Side-chain choices in a minibinder against an Arthrobacter PRC-barrel protein

A leucine on a surface loop is the most distinctive residue of this site on a PRC-barrel domain-containing protein from Arthrobacter. The starting design, a helical minibinder of 82 residues, gathers side chains from its third and fourth helices around it. All the structures and binding outcomes described here come from prediction, and none has been measured.

Target sequence: MTQRQDIHELQDATAWDSKDHKLGLVGQVHRDKDTGRLAWITVSLGLLETREHFIPLAGARVEGTNVHVAYDHDTIKDSPHIDIEPEMGLSPDDEAKLSRYYGL

Starting binder sequence: MNDLEIILLKLKIKLGIDNPVFKEAYDEIMAAAKKTDDIYEVAAVHDEAFEKAGEKDPSVYTIFFDFQDAFMKEYNEIKAQQ

The two are predicted to dock like this:
């Protein structure tokens, strides 16, 4: 089954971790530059939503307005901070950093 | 009692606080709200308490998502009326 390709269907979804605990609302959705497939989402953590974290869509399961990612909350909260402007793509260095962290 | 304390009391009643690890985090956040009405200072305490709680018992993450969402809805409603 091919990965979902409609970015708008993910942008308002609720994200859940690998143990089905809530993470929050999906913020941004990013494509892999080499394949063009949807590869990353962000969630914003904290009361004021000031800590944005990137999560791989590799291994994720989409059910309606819910996306269940393949990583648990502790893994996601400890992920590298990526300082990116809205609608900017991930730099190759940042994507490599994230991929190394998540073991991709 | 400031607005942040009022919100926290409303959420305690609305959401219930049966999980002991979440209750500990809630008490820390309330203690901060009693000392200050600055949302940024209370949020910093909240974020630290939340992460400590999740490390002890990851089941609190879902509770905290509902708490955060409800808190900010109440806060924004109050500020929209001011």
């Amino acid at each position: 089954m091919t990965q979902r390709q409609d970015i708008h269907e993910l942008q308002d979804a609720t994200a859940w971790d690998s143990k089905d605990h809530k993470l929050g609302l999906v913020g941004q959705v990013h494509r892999d530059k080499d394949t063009g497939r949807l590869a990353w989402i962000t969630v914003s953590l904290g009361l004021l939503e000031t800590r944005e974290h990137f999560i791989p869509l590799a291994g994720a399961r989409v059910e309606g307005t819910n996306v269940h990612v393949a990583y648990d909350h502790d893994t996601i909260k400890d992920s590298p901070h990526i300082d990116i402007e809205p609608e900017m793509g991930l730099s190759p260095d940042d994507e490599a950093k994230l991929s190394r962290y998540y073991g991709l | 009692m400031n607005d942040l304390e009022i919100i926290l009391l409303k959420l305690k009643i609305k959401l219930g606080i049966d999980n002991p690890v979440f209750k500990e985090a809630y008490d820390e956040i309330m203690a901060a709200a009693k000392k200050t009405d600055d949302i940024y200072e209370v949020a910093a305490v909240h974020d630290e308490a939340f992460e400590k709680a999740g490390e002890k018992d990851p089941s609190v993450y879902t509770i905290f998502f509902d708490f955060q969402d409800a808190f900010m809805k109440e806060y924004n409603e109050i500020k929209a009326q001011q």

That leucine is target Leu47. Together with its neighbors Gly46 and Leu48, it is covered by binder Tyr40, Ala43, His46, Asp47, Gln68, Phe71 and Met72. The rest of the target site is more polar, and includes a loop bearing His21 and Lys22 and a helix bearing His73, Asp74 and Lys77. Each variant is built on and compared with the baseline, meaning the best design so far.

The first variant is Tyr61→Asn, in binder helix 4. The tyrosine lies against target His73 and hydrogen-bonds to target Asp74. Predicted binding is greatly reduced, and the binder can no longer be placed reliably on the target. Asparagine can form hydrogen bonds too, but probably lacks the reach and ring surface to stand in for tyrosine.

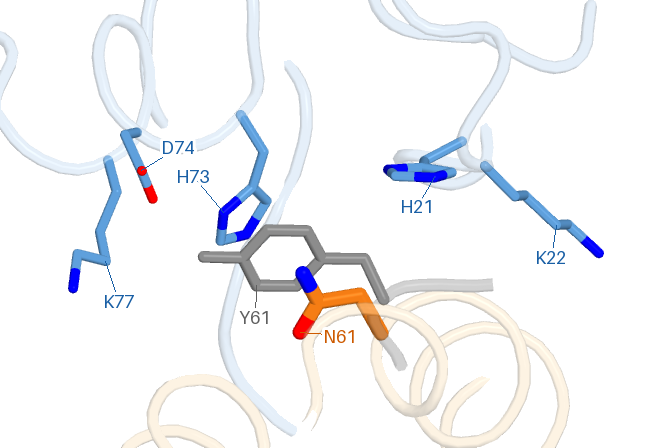
Tyr61→Asn, with the old side chain in gray, the new one in orange, and target residues, including His73 and Asp74, in blue. Only one of the repeated predictions is pictured each time, with dashes for its possible hydrogen bonds; the text counts only contacts that most of the models share.

Asp47→Lys changes a helix 3 residue that touches target Gly46 and hydrogen-bonds to the backbone of target Leu47. This variant is predicted to bind far worse. No dependable model of the complex emerges, but a long, positive side chain is plausibly a poor fit so close to the loop backbone, and nearby target Arg51 may repel it.

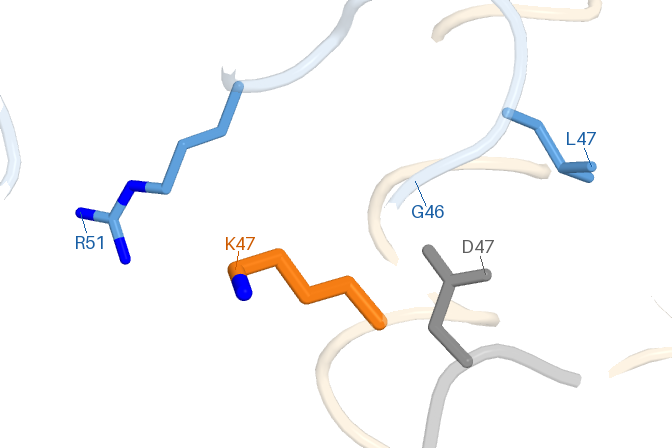
Asp47→Lys beside target Gly46, Leu47 and Arg51.

Glu51→Leu + Pro58→Asp alters both helices. Binder Glu51, in helix 3, forms a salt bridge with target Arg51 and rests against target Lys77, while Pro58, in helix 4, only grazes target His21. The pair is predicted to impair binding. The binder's placement becomes uncertain, and although losing the salt bridge could contribute, the effects of the two mutations cannot be separated.

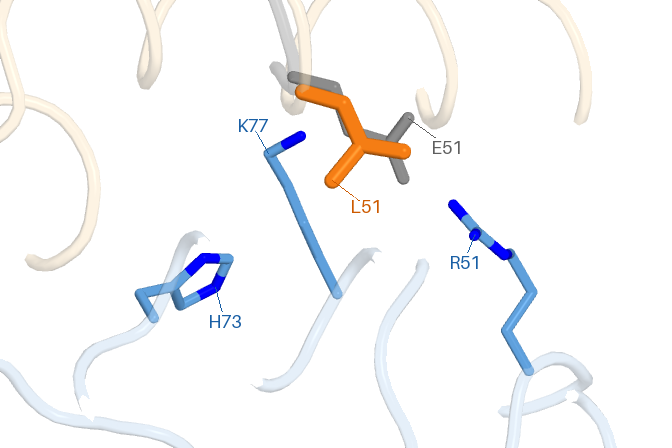
Glu51→Leu with target Arg51, His73 and Lys77.

Asp47→Asn + Pro58→Ser replaces the aspartate at target Gly46 and Leu47 and the proline near target His21. Predicted binding is greatly improved, and this variant becomes the baseline. Asn47 keeps the aspartate's contacts, and Ser58 makes a backbone hydrogen bond to His21. Binder Ile39 now reaches target Leu48 and binder Glu51 meets target His73, although the salt bridge from binder Glu55 to target Lys77 is lost. A neutral amide may be easier to bury against a hydrophobic loop, and removing proline may free the backbone to bond, but neither mutation can be credited alone.

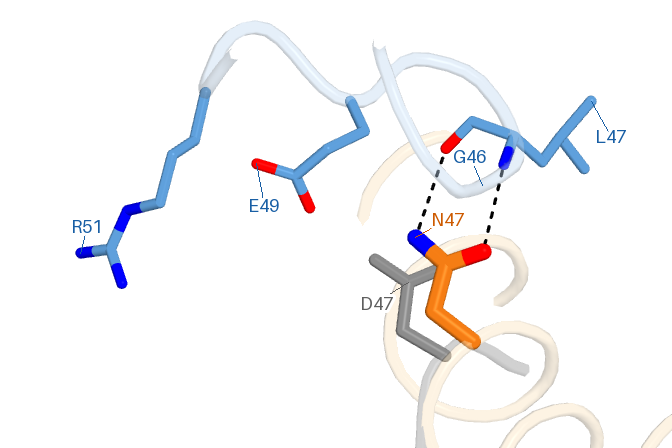
Asp47→Asn with target Gly46, Leu47, Glu49 and Arg51.

Glu51→Leu is next made by itself. In the new baseline the glutamate hydrogen-bonds to target His73, lies against it and Lys77, and sits near the like charge of target Asp74. The mutation is predicted to be strongly deleterious. Leucine retains only the Lys77 contact, and binder Phe50 also parts from His73. Polar contact with the histidine apparently outweighs any repulsion from Asp74.

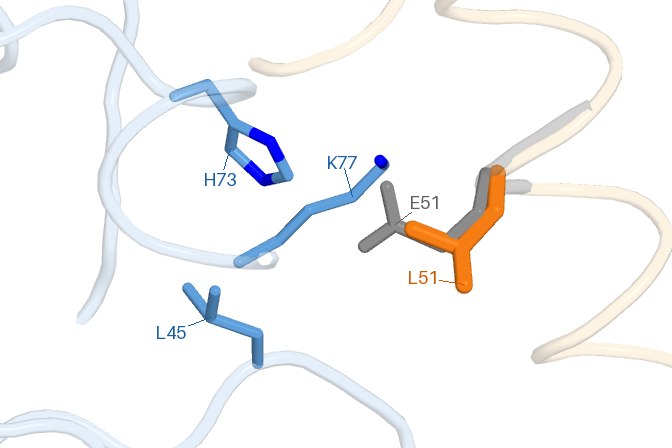
Glu51→Leu with target Leu45, His73 and Lys77.

Tyr61→His puts a smaller ring in place of the tyrosine that spans target His73 and Asp74. The variant is predicted to bind much worse. The new histidine touches and hydrogen-bonds to His73, but the bond to Asp74 is gone, and binder Glu51 loses its hold on His73. A polar ring thus seems insufficient without the reach of the tyrosine hydroxyl.

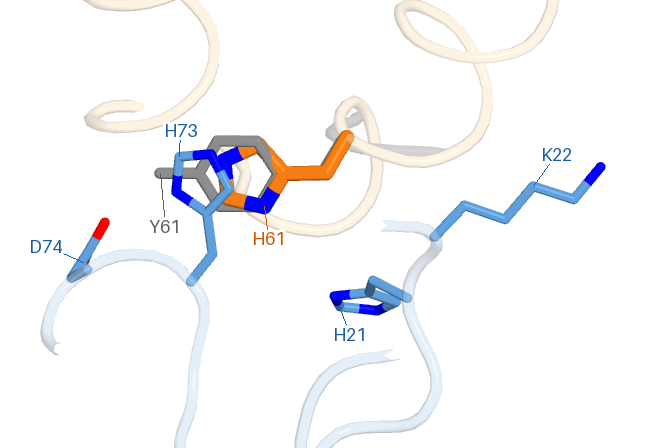
Tyr61→His among target His21, Lys22, His73 and Asp74.

In Thr62→Leu, the original helix 4 residue rests on target Lys22 and hydrogen-bonds to its backbone. Predicted binding is sharply reduced, with no trustworthy arrangement of the two proteins. The likely reason is that leucine brings extra bulk to the target backbone while offering it no polar partner.

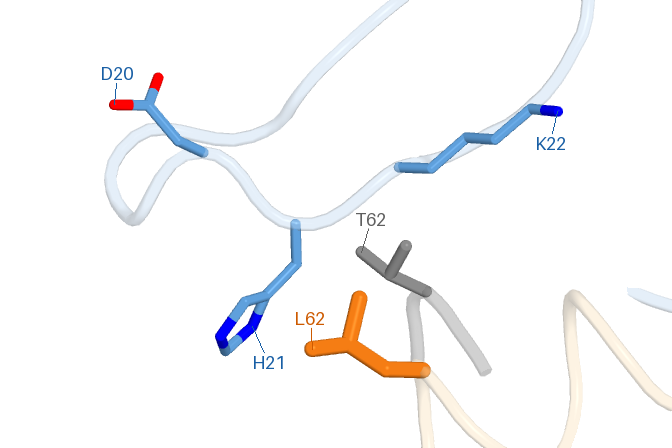
Thr62→Leu next to target Asp20, His21 and Lys22.

Tyr40→Trp + Ser58→Thr enlarges the helix 3 ring that covers target Leu48, along with the serine that makes a backbone hydrogen bond to target His21. Together they are predicted to impair binding severely. Trp40 still covers Leu48, but Thr58 only brushes His21. Binder Tyr61 gains contact with His21, while binder Glu51 loses target His73. Either larger side chain might shift the binder's seating, so the cause remains unassigned.

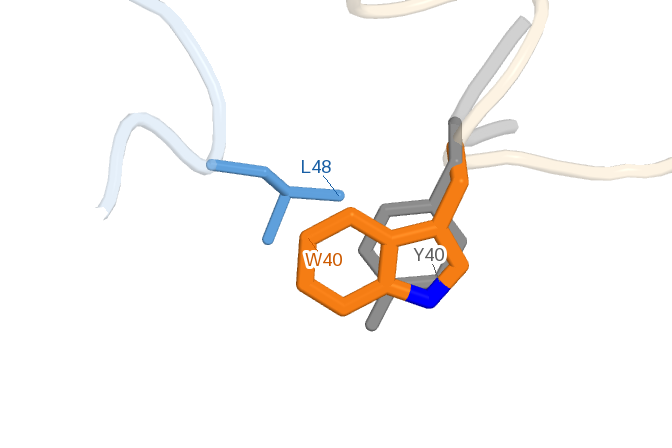
Tyr40→Trp beside target Leu48.

Tyr61→Ala substitutes a methyl group for the side chain that meets target His73 and Asp74. Predicted binding is greatly reduced, and the complex cannot be modelled with confidence. Taken with the asparagine and histidine variants, this suggests that the position depends on both the ring and its hydroxyl.

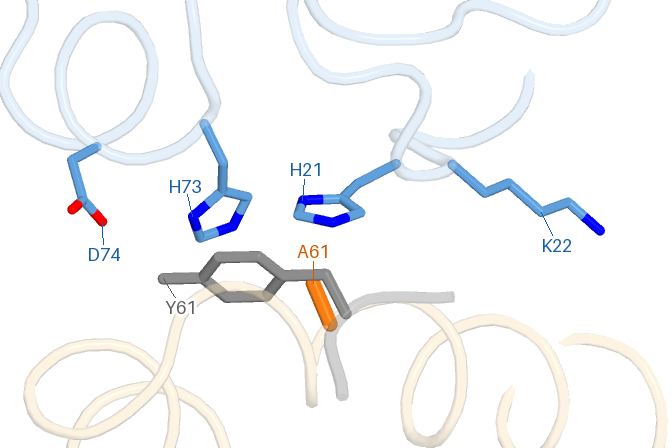
Tyr61→Ala with target His21, Lys22, His73 and Asp74.

Phe50→Asn + Phe65→Asp exchanges two aromatic residues for short polar ones. Phe50, in helix 3, touches target His73, and Phe65, in helix 4, lies over target Lys22 and Gly24. The combination is predicted to be highly deleterious. Asn50 scarcely reaches target Leu45, Asp65 leaves Gly24, and binder Glu51 loses His73. A new salt bridge from Asp65 to Lys22 and a hydrogen bond from binder Gln68 to the target Leu47 backbone do not compensate. Lost packing at either position could be responsible.

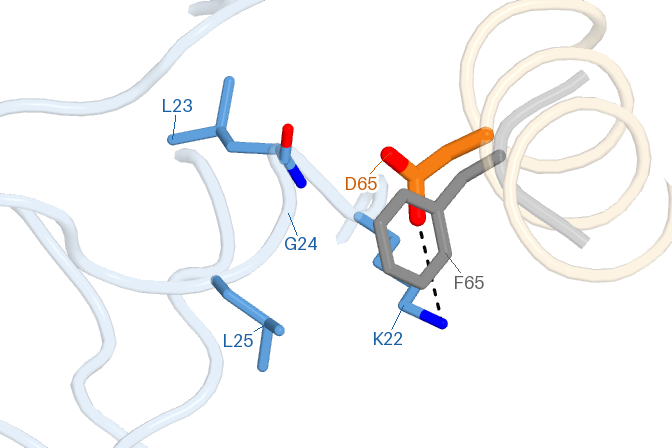
Phe65→Asp over target Lys22, Leu23, Gly24 and Leu25.

Thr62→Asp + Phe65→Met changes the threonine bonded to the target Lys22 backbone and the ring over target Lys22 and Gly24. Predicted binding is essentially unchanged, so the baseline stays. Asp62 preserves the backbone bond and also bonds to target His21, while Met65 lies along target Lys22, Leu23 and Leu45. Binder Gln68 gains a bond to the target Leu47 backbone, and binder Asp66 loses its salt bridge to Lys22. Each replacement may retain the chemistry that matters, polar at 62 and hydrophobic at 65, though a gain at one could also mask a loss at the other.

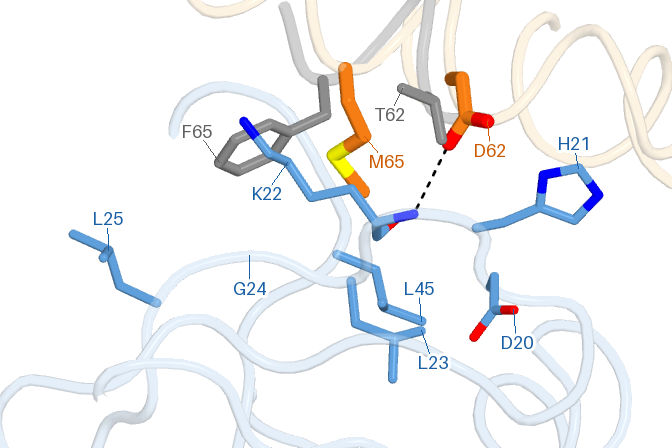
Thr62→Asp + Phe65→Met with target residues including His21, Lys22, Leu23 and Leu45.

Asp69→Gln concerns a helix 4 residue with no consistent target contact. The mutation is predicted to be beneficial and is carried into the baseline. Gln69 itself only skims target Leu25, but binder Asn47 gains a hydrogen bond to target Glu49, and binder Phe50 and Phe65 reach target Leu45 and Leu25, respectively. The benefit may be indirect, with the removal of a charge at the rim letting other residues settle closer.

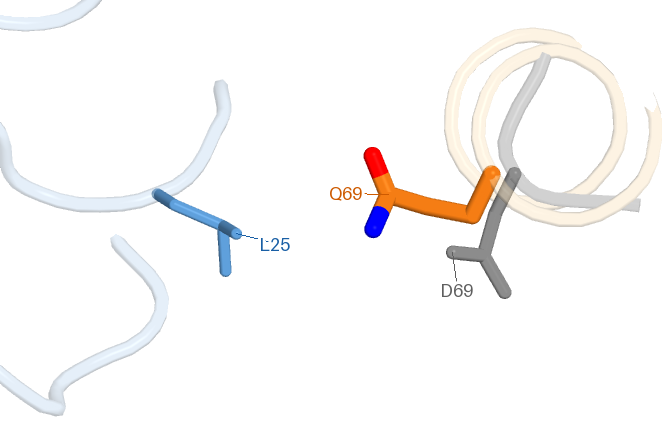
Asp69→Gln near target Leu25.

Ala43→Gln lengthens a helix 3 side chain nestled against target Leu47 and Leu48. This variant is predicted to bind far worse. Glutamine still touches both leucines and adds a hydrogen bond to the Leu47 backbone, while binder Phe50 gains target Gly46 and binder Asn47 loses its bond to target Glu49. These contacts do not readily explain so large an effect, though crowding is a possibility.

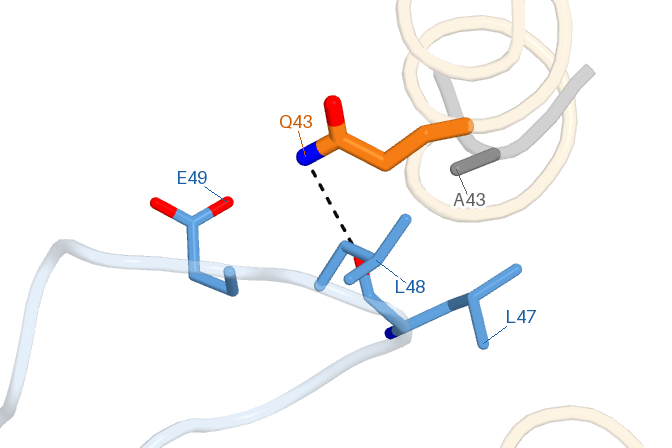
Ala43→Gln against target Leu47, Leu48 and Glu49.

Gln68→Ile places a branched hydrophobic residue in helix 4, where glutamine lies against target Gly46 and Leu47. Predicted binding is reduced. Isoleucine touches the same residues, but binder Asn47 loses target Glu49 and binder Phe50 loses target Leu45. The stiffer side chain may alter how the loop sits between the helices.

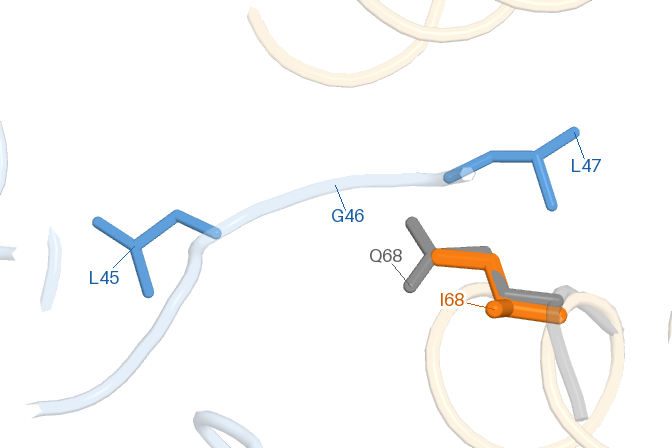
Gln68→Ile beside target Leu45, Gly46 and Leu47.

Phe50→Gln replaces the helix 3 ring that now contacts target Leu45 and His73. It is predicted to improve binding, and the variant becomes the baseline. Gln50 trades the ring's packing for a hydrogen bond to the Leu45 backbone. Glutamine seems long enough to reach a polar group that the earlier asparagine could not, although that variant also carried a mutation at position 65.

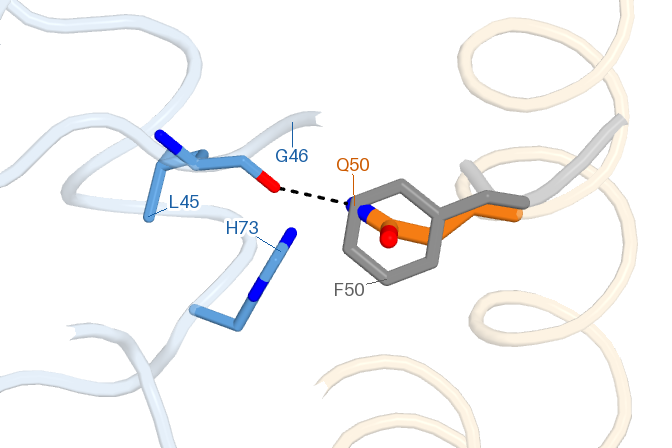
Phe50→Gln with target Leu45, Gly46 and His73.

Ser59→Arg changes a helix 4 residue in only glancing contact with target His21. The mutation is predicted to be neutral and is not kept. Arginine engages His21 no more than serine does, which suggests that the position lies outside the working interface.

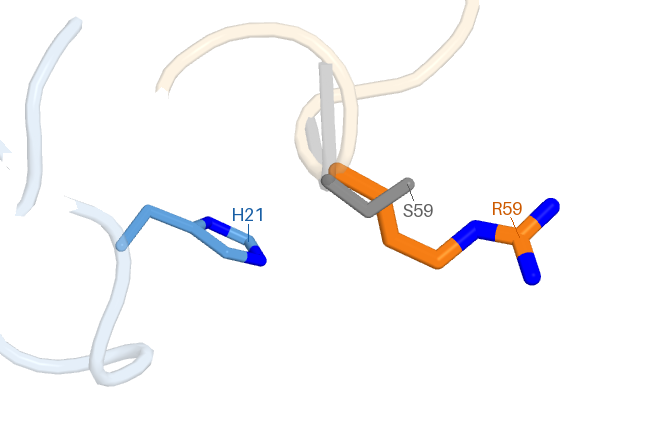
Ser59→Arg near target His21.

The best design overall carries Asp47→Asn + Phe50→Gln + Pro58→Ser + Asp69→Gln. It is predicted to bind far better than the start, and its interface is modelled with confidence.

Final binder sequence: MNDLEIILLKLKIKLGIDNPVFKEAYDEIMAAAKKTDDIYEVAAVHNEAQEKAGEKDSSVYTIFFDFQQAFMKEYNEIKAQQ

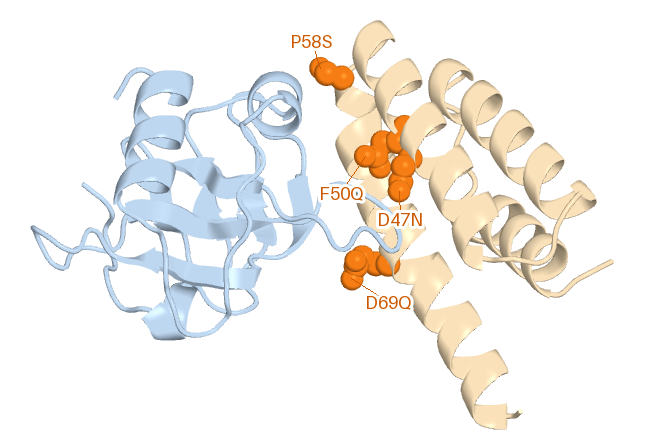
The final complex, with the target in pale blue, the binder in pale orange, and side chains that differ from the start as orange spheres.

Against this target, the predictions favor a binder that covers the loop leucines while offering neutral hydrogen-bonding groups to the loop backbone. Binder Ile39, Tyr40, Ala43, His46, Gln68, Phe71 and Met72 enclose target Leu47 and Leu48, with small alanine preferred to glutamine at 43, and glutamine to isoleucine at 68. The amides of binder Asn47 and Gln50 bond to the backbone of target Leu47 and Leu45, respectively.

Around that core, the models favor tyrosine at binder position 61 for target His73 and Asp74, and glutamate at 51 for target His73 and Lys77. Along the target stretch from His21 to Leu25, they favor serine at 58 (seen only alongside Asn47), a short hydrogen-bonding residue at 62, a sizeable hydrophobic one at 65, and glutamine over aspartate at 69. They disfavor lysine at 47, leucine at 51 or 62, and smaller replacements for Tyr61, as well as the pairs Trp40 with Thr58 and Asn50 with Asp65. An added hydrogen bond or salt bridge does not by itself improve predicted binding, and is best judged together with what the rest of the interface gives up.